Designing a minibinder against a bacterial protein-tyrosine-phosphatase

The target is a protein-tyrosine-phosphatase from Bacteria, and the binder is a 92-residue minibinder.

Target sequence: MTVSPASIRNILFICAGNICRSPMAEWQLKALLWENAITGMQVGSAGLIALPGNSASFNAVRVARENSISLEEHKARPITTELIDNADLVLIMESHQGHELITEHPQASEKILLLRHFARYGSRERGISDPYGRNLEAYRFCFEDIKECVESLYEWLLEANQS

Starting binder sequence: QTYLSVYRGYEPIPKYDPETGKVTFTVPYDPDDDDEDQPYVLAEYDEKGKVLSQREITAEEAEALMKQAEAAGGVKSPGNIVLYQPADKLLQ

This is the structural model for those sequences.
Amino acid sequence: MTVSPASIRNILFICAGNICRSPMAEWQLKALLWENAITGMQVGSAGLIALPGNSASFNAVRVARENSISLEEHKARPITTELIDNADLVLIMESHQGHELITEHPQASEKILLLRHFARYGSRERGISDPYGRNLEAYRFCFEDIKECVESLYEWLLEANQS
Amino acid sequence: QTYLSVYRGYEPIPKYDPETGKVTFTVPYDPDDDDEDQPYVLAEYDEKGKVLSQREITAEEAEALMKQAEAAGGVKSPGNIVLYQPADKLLQ
């Protein structure tokens, strides 16, 4: 990893449609920051094939609500060069998304990481599988996998700012 | 033009065809999945397949809406129906 946590003020989560995985990650991190009164951090998400303005998947909204996270106001947006350039850290769900982003934006290669890079358990080399088109239980597993990674990411960001 | 779906658990996947200006829906379904906890959902979509509204409904409400949509020419698949006509007949 070439990005220092002390330099990170703008985090961008990426998935395919920006209706399942990336809004789950975005809003979980936002909740942690808000609950602990952390300011000065920008968090967002976007999708490689997003329909602009689309709502989060119903199953994503339902699972987030079960965990006191609201995705009901989320609006999908496509990835753009501006979003990538402004981000200090770009977090992807699957390795092929990173290959696609680097092909289109080679200057961003050093700030693109799998979200599971921050996983404490299991392989850090696997992605977070796309729950879209699967049942509610698949979304629950996805949400929990993201939660563990986001909590670890949050602690990593805070440890750097306290040293 | 709008579209409507009533489905259980497995969200219909829209595909917009710019040549025809129409959306078709692929409905994923795992026949080995018998999870009773899947939500019933009523969703409305715009002309490009963007979700305009979505809400959880009861099984009783879903059954009634599926019958109405089928009578209105909706296309059934396992666990769902998609109405490819304006949805205002069903969204009272």

The structures described here are computed models, and every stated effect on binding is likewise a computed estimate, not a laboratory measurement.

The first mutant combined three substitutions in the binder: Q38→N, V51→S and Q54→P. Once they were introduced, the binder became a weaker binder by prediction, so the starting design remained the best design so far. Q54, on a strand, had used its side chain to hydrogen-bond the backbone of target A56 while packing against target F58. P54 kept only slight contact with S55 and F58. N38 retained the hydrogen bond to the backbone of L136 but lost Q38's packing on N135, and S51 kept its backbone hydrogen bond to N54. The loss at position 54 is a plausible contributor, since proline's side chain cannot hydrogen-bond, but the three changes were not separated.

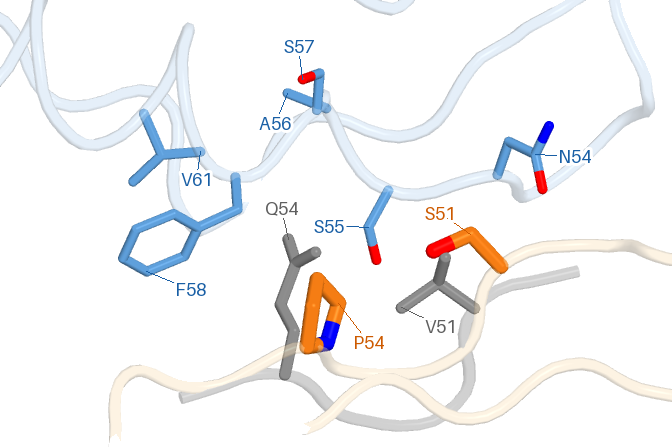
Close-up of Q54→P and V51→S near target residues S55, A56 and F58, with the old side chains in gray, the new ones in orange and the target's residues in blue. In every panel, a dashed line is a polar contact in that particular model; the discussion ignores those that don't recur across predictions.

The second mutant, also built on the starting design, carried G9→N, T26→S and P39→E. For this variant, the predicted binding affinity declined sharply, and the starting design was kept. G9 had made a backbone hydrogen bond to target N59, and P39 had packed on F58 and L136; T26 had no steady contact with the target. The model no longer placed the mutant reliably, so its new contacts cannot be read. One possible factor is E39, which would put a charge where a nonpolar side chain had met F58.

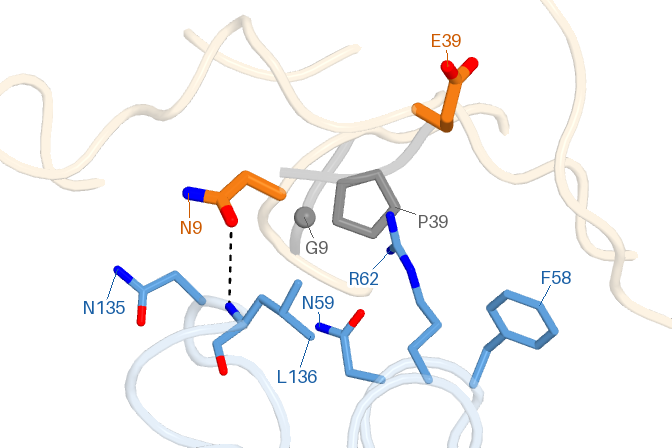
Close-up of G9→N and P39→E, with target residues F58, N59 and L136.

Next, P39→V was paired with K48→L, again on the starting design. Binding to the target probably improved, according to the prediction, and this mutant became the best design so far. V39 still packed on target F58, though no longer on L136, and L48 touched L51 only lightly, as K48 had. Elsewhere the exchange was mixed: E11 gained packing on F58 and the backbone of D37 gained a hydrogen bond to R62, while Q38 lost its firm contacts with N135 and L136, and E56 lost its salt bridge with R62. These contacts do not clearly explain the gain, nor do they show which substitution mattered.

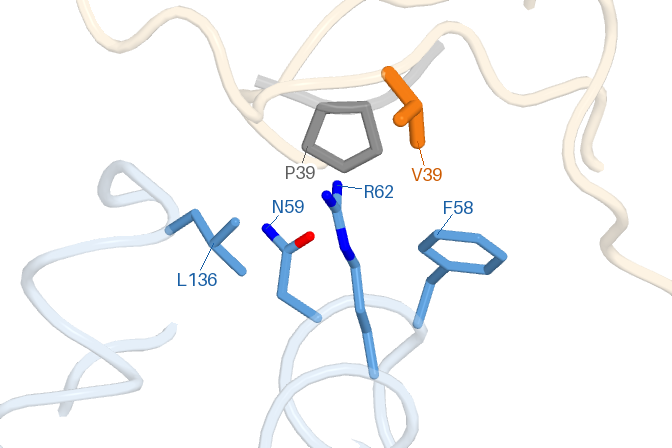
Close-up of P39→V, with target residues F58, R62 and L136.

On that new background, D35→M, Q38→W and E56→F were introduced together. The binder became a much weaker binder in the prediction, and the P39→V, K48→L design was retained. Before the change, D35 sat near target E137, a like charge; Q38 lightly touched R62, N135 and L136; and E56 lightly touched F58. The mutant had no dependable modelled placement. Removing D35's charge beside E137 might have been expected to help, so charge alone does not account for the result, and the cause remains open.

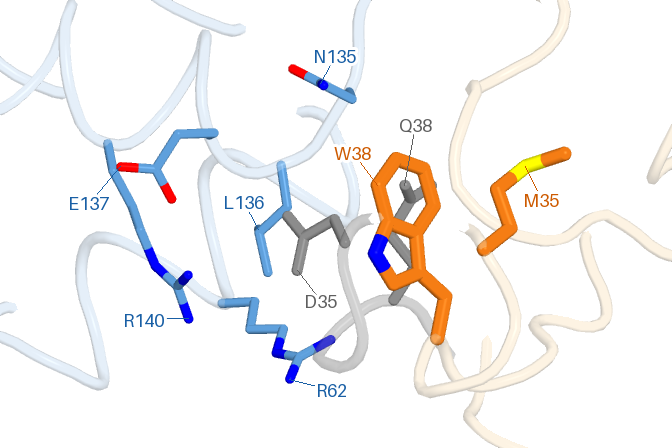
Close-up of Q38→W and D35→M, laid onto the earlier design's pose, with target residues R62, N135, L136 and E137.

Another mutant of the same design combined E11→Q, D33→Q and V39→A. For this variant, the predicted binding affinity declined by a large margin, and the best design so far did not change. The side chain of E11 had been hydrogen-bonded to target S57, Y139 and the backbone of F58, and had packed on S57, F58 and N59. D33 had hydrogen-bonded N135, and V39 had packed on F58. The mutant's interface could not be modelled with confidence. Two acidic side chains became neutral and one nonpolar side chain became smaller; any of these losses could have contributed.

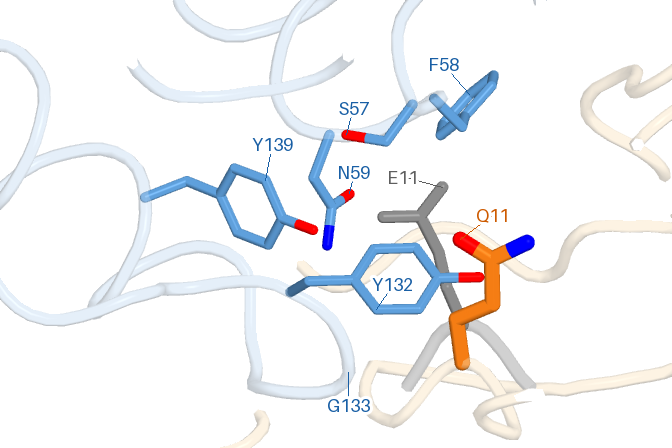
Close-up of E11→Q, with target residues S57, F58, N59 and Y139.

P28→M was then tested alone. Binding to the target probably improved, by prediction, and M28 was carried forward in the new best design so far. Both P28 and M28 packed on target G133, so the direct contact was much the same. With M28 in place, E11 also packed on Y132, and the side chain of Q38 recovered its hydrogen bond to the backbone of L136. Because this was a single substitution, the predicted gain belongs to it. Methionine's longer nonpolar side chain may suit this spot better than proline's compact ring.

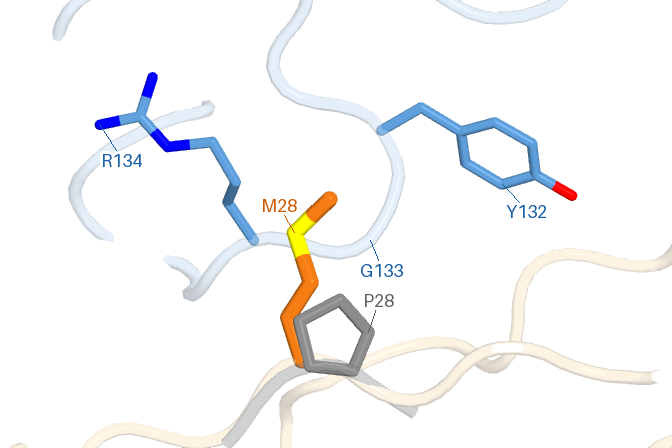
Close-up of P28→M, with target residues Y132, G133 and R134.

With M28 present, D37→W, Q38→M and A59→K were added. The binder became a tighter binder in the prediction, and this mutant became the best design so far. D37 had made a backbone hydrogen bond to target R62 and a salt bridge with R140. W37 kept the backbone hydrogen bond and exchanged the salt bridge for packing on N135 and L136. M38 lost Q38's hydrogen bond to L136, and position 59 had no steady target contact before or after. V39 also gained packing on R62, and E11 a side-chain hydrogen bond to the backbone of N59. Tryptophan's broad aromatic surface may have helped, although its two companion substitutions were not tested separately.

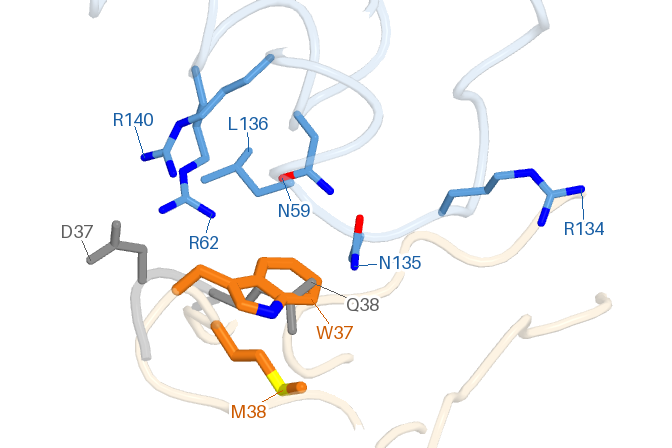
Close-up of D37→W and Q38→M, with target residues R62, N135, L136 and R140.

Y10→E and M28→Y were introduced into this design. For the double mutant, the predicted binding affinity fell steeply, and the W37-containing design was kept. Y10 had packed on target R134 and N135, while M28 had packed on G133 and R134. The mutant lacked a trustworthy modelled pose. E10 would bring a negative charge near the positive R134, so a simple charge clash does not explain the loss. Giving up Y10's aromatic surface is one possibility, but the effect of Y28 was not isolated.

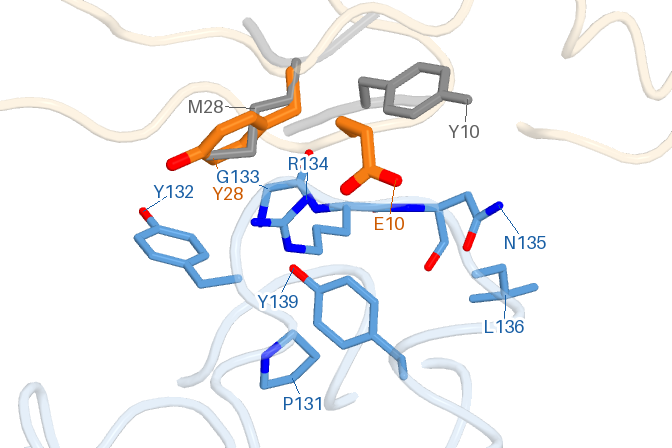
Close-up of Y10→E and M28→Y, laid onto the earlier design's pose, with target residues G133, R134 and N135.

Two strand residues were altered in the following mutant, Y7→M and I13→S. Binding to the target probably deteriorated, and by a large predicted margin, so the best design so far stood. Y7 had only grazed target F58, whereas I13 had packed on Y132 and G133. No reliable placement emerged for the mutant. Replacing I13 with small, polar serine would remove nonpolar surface beside Y132, which may have contributed, but Y7→M cannot be excluded as a cause.

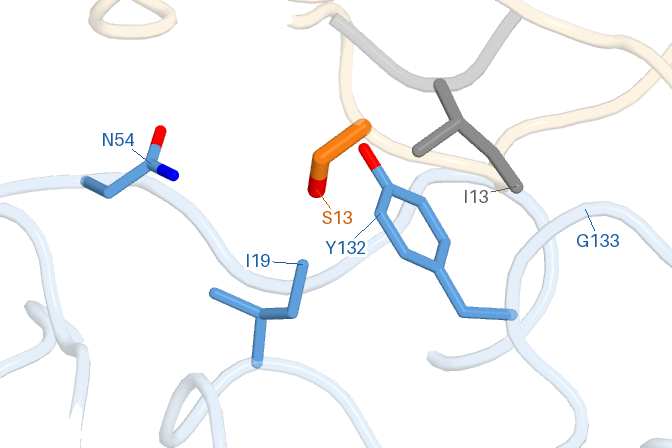
Close-up of I13→S, laid onto the earlier design's pose, with target residues Y132 and G133.

M28→P restored the original residue at position 28, now with W37, M38 and K59 present. Once it was introduced, the binder became a much weaker binder by prediction, and M28 was retained. P28 still packed on target G133 but not on R134. E11 lost its hydrogen bond to the backbone of N59 and its packing on Y132. As a single substitution, this gives direct evidence that the model favored methionine over proline here, perhaps because the longer side chain also reached R134.

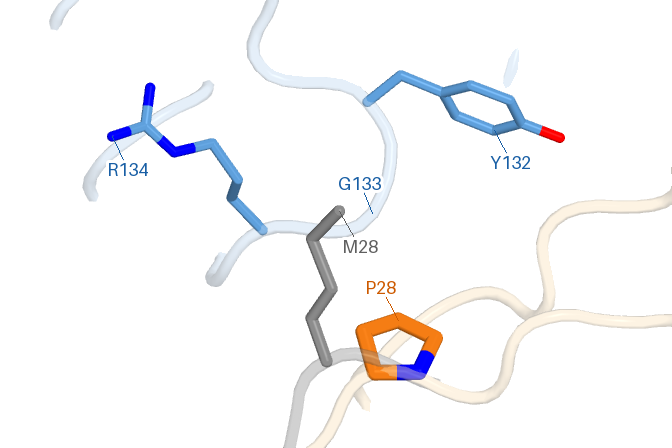
Close-up of M28→P, with target residues G133 and R134.

V39→P, L48→N and K50→R were combined in another mutant. For this variant, the predicted binding affinity declined greatly, and the best design so far was unchanged. P39 kept the packing on target R62 but lost that on F58. N48 touched L51 as lightly as L48 had. R50 still packed on G53 and N54 but lost K50's side-chain hydrogen bond to the backbone of P52. W37 also lost its backbone hydrogen bond to R62 and its packing on N135. R50 kept the positive charge, so charge alone did not preserve K50's contacts; how much each substitution cost is unknown.

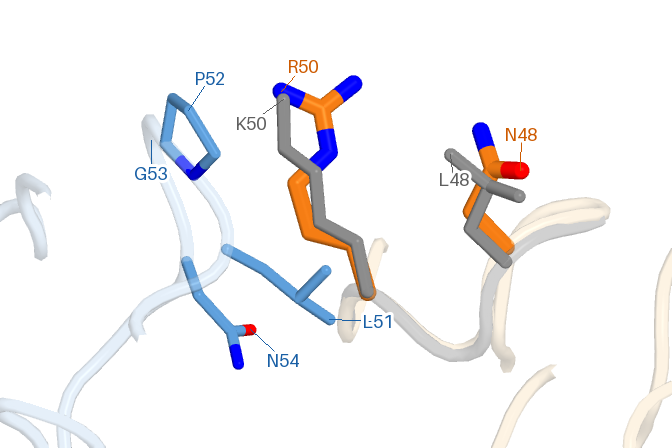
Close-up of K50→R and L48→N, with target residues L51, P52, G53 and N54.

The next set was M28→D, W37→D and L42→Y. Binding to the target probably deteriorated, according to the prediction, and the parent design was kept. D28 touched target G133 only lightly, having lost M28's packing there and on R134. D37 kept the backbone hydrogen bond to R62 and regained the salt bridge with R140, but lost W37's packing on N135 and L136. Position 42 had no steady target contact in either form. The regained salt bridge evidently did not offset the combined cost, which may reflect the loss of nonpolar surface at positions 28 and 37.

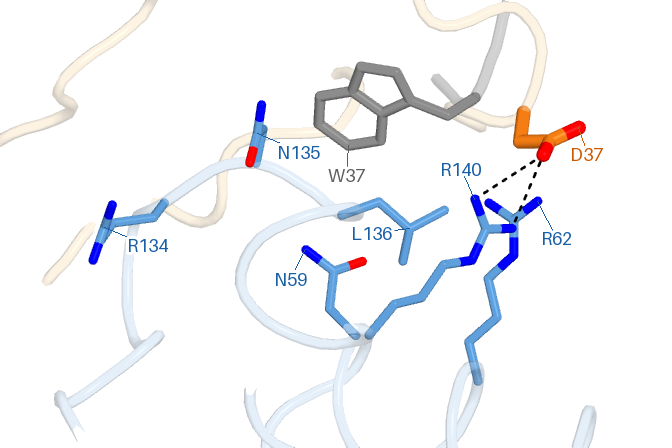
Close-up of W37→D, with target residues R62, N135, L136 and R140.

Y7→T, M28→R and V51→I came together in a further mutant. The binder became a weaker binder in the prediction, and M28 again stayed. R28 still packed on target G133 and gained a side-chain hydrogen bond to the backbone of Y132, but it lay near R134, another positive charge. I51 kept the backbone hydrogen bond to N54 and added packing on S55, while T7 lost Y7's slight contact with F58. Repulsion between R28 and R134 may have outweighed the new contacts, though the substitutions were not tested singly.

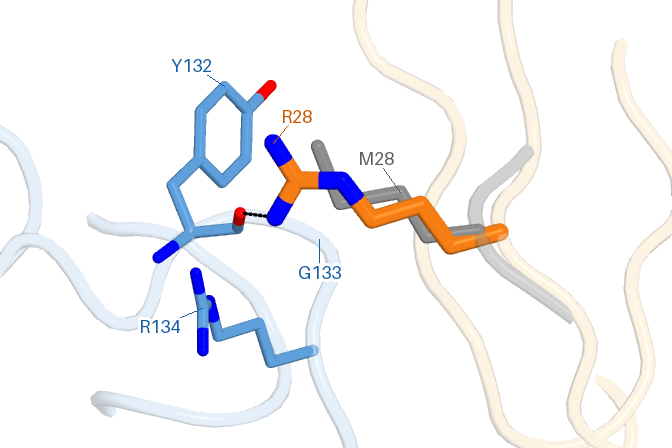
Close-up of M28→R, with target residues Y132, G133 and R134.

E11→N, P14→V and V41→I were tried next. For this variant, the predicted binding affinity dropped heavily, leaving the best design so far in place. E11 had hydrogen-bonded target S57, Y139 and the backbones of F58 and N59, and had packed on S57, F58, N59 and Y132. P14 had only brushed Y132, and V41 had packed on F58. The mutant could not be placed dependably. Asparagine is shorter than glutamate and uncharged, so it may not have been able to replace E11's many contacts, but the other two changes may also have mattered.

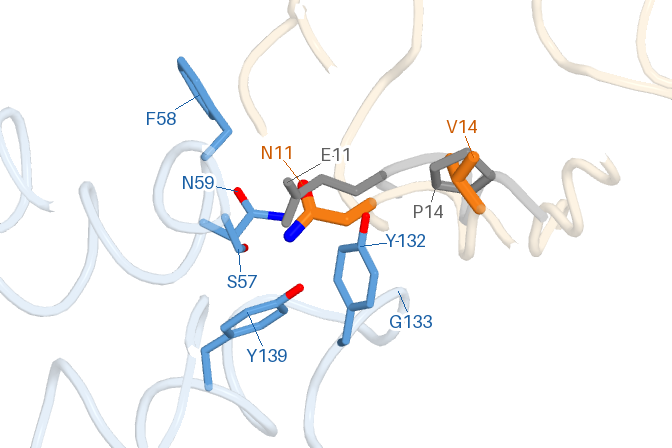
Close-up of E11→N and P14→V, laid onto the earlier design's pose, with target residues S57, F58, N59, Y132 and Y139.

M28→F was tested alone. Binding to the target probably persisted essentially unchanged, by prediction, and M28 was kept. F28 packed on target G133 but no longer on R134. The model apparently tolerated a large nonpolar side chain here whether it was flexible or aromatic.

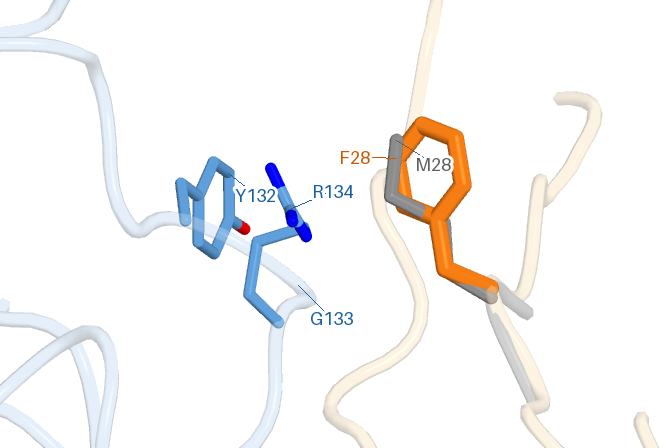
Close-up of M28→F, with target residues G133 and R134.

I13→F was also a single substitution. Once it was introduced, the binder became a weaker binder by prediction, and I13 was retained. F13 still packed on target Y132 but lost contact with G133, even as the backbone of neighboring P12 gained a hydrogen bond to Y132. The larger aromatic ring may fit less well in the space that isoleucine occupied.

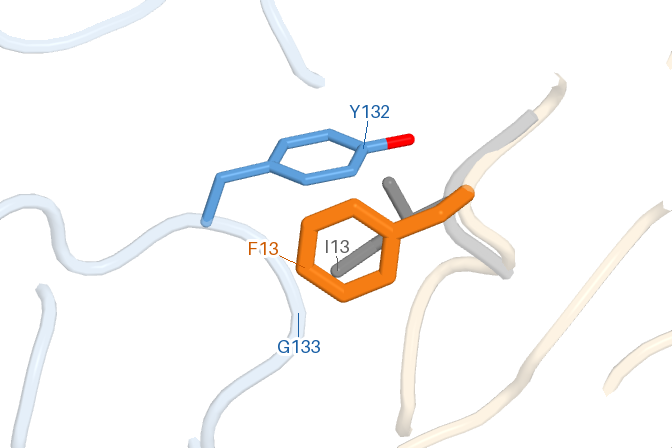
Close-up of I13→F, with target residues Y132 and G133.

E11→T, M28→L and Q54→M formed another triple mutant. For this variant, the predicted binding affinity declined severely, and the best design so far was unaltered. The substitutions replaced E11's broad set of contacts, M28's packing on target G133 and R134, and Q54's side-chain hydrogen bond to the backbone of A56 along with its packing on F58. The mutant's binding pose was too uncertain to interpret. Neither T11 nor M54 carries the charge or amide it replaced, which may have contributed; the effect of L28 cannot be judged from this combination.

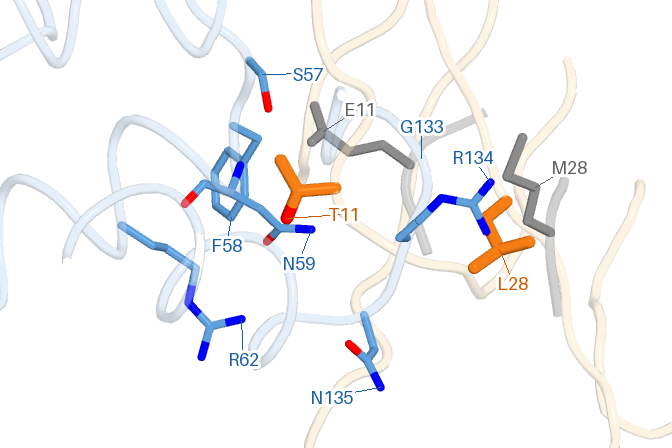
Close-up of E11→T and M28→L, laid onto the earlier design's pose, with target residues S57, F58, N59, G133 and R134.

Y7→R, L48→N and E56→H were introduced together. Binding to the target probably deteriorated, with a large predicted loss, and the parent design was kept. All three original residues had made only slight contacts: Y7 and E56 with target F58, and L48 with L51. The mutant again had no reliable modelled pose. Those weak contacts do not explain so large an effect.

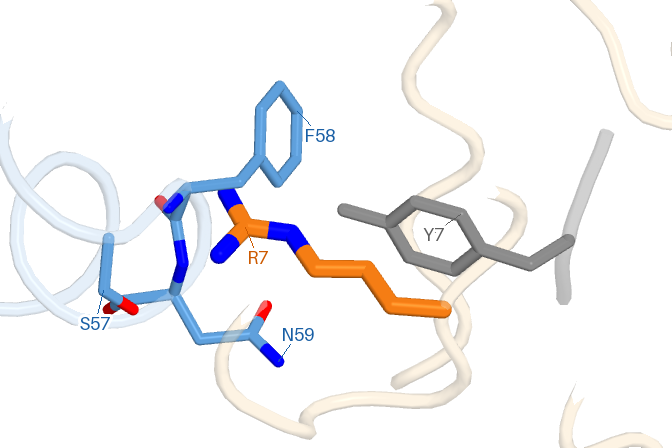
Close-up of Y7→R, laid onto the earlier design's pose, with target residues S57, F58 and N59.

The best design overall was therefore the one that combined P39→V, K48→L, P28→M, D37→W, Q38→M and A59→K. It was predicted to bind far more tightly than the starting design.

Final binder sequence: QTYLSVYRGYEPIPKYDPETGKVTFTVMYDPDDDDEWMVYVLAEYDELGKVLSQREITKEEAEALMKQAEAAGGVKSPGNIVLYQPADKLLQ

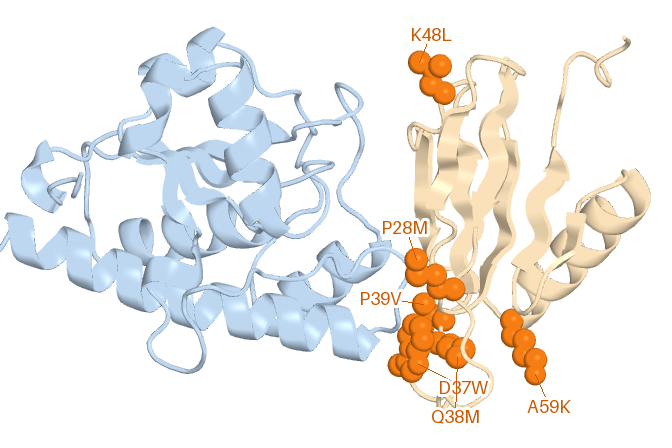
The whole final complex, with the target in pale blue, the binder in pale orange and the side chains that differ from the start shown as orange spheres.

For this target, the predictions favor a binder that joins two patches: the loop and helix residues from L51 to R62, and the stretch from Y132 to Y139. E11 links them through its contacts with S57, F58, N59, Y132 and Y139. Every mutant that replaced it, with Q, N or T, was predicted to be much weaker, but always alongside other changes, so keeping glutamate is a strong suggestion rather than an isolated finding.

Position 28 is the best tested. Beside G133 and R134, the predictions favor a large nonpolar side chain: methionine surpassed proline in two separate backgrounds, and phenylalanine matched it. Aspartate, arginine, tyrosine and leucine appeared only in weaker combinations, so their individual effects remain uncertain. At position 13, isoleucine was favored over phenylalanine, and serine is a doubtful choice beside Y132.

Near F58, valine at position 39 is a reasonable choice; glutamate, alanine and proline there all accompanied large predicted losses, though never alone. Q54 is worth keeping for its hydrogen bond to the backbone of A56 and its packing on F58. At position 37, tryptophan's packing on N135 and L136 looks more useful than aspartate's salt bridge with R140, again with the doubt that comes from combined changes. Y10, D33 and K50 also make direct contacts that merit preserving.

The main things to avoid are a charge placed against F58, a positive charge beside R134, and the loss of side chains that hydrogen-bond the target's backbone. Contact counting has limits, however: several large predicted losses involved residues that hardly met the target, so even peripheral positions such as 7, 48 and 56 are best changed one at a time.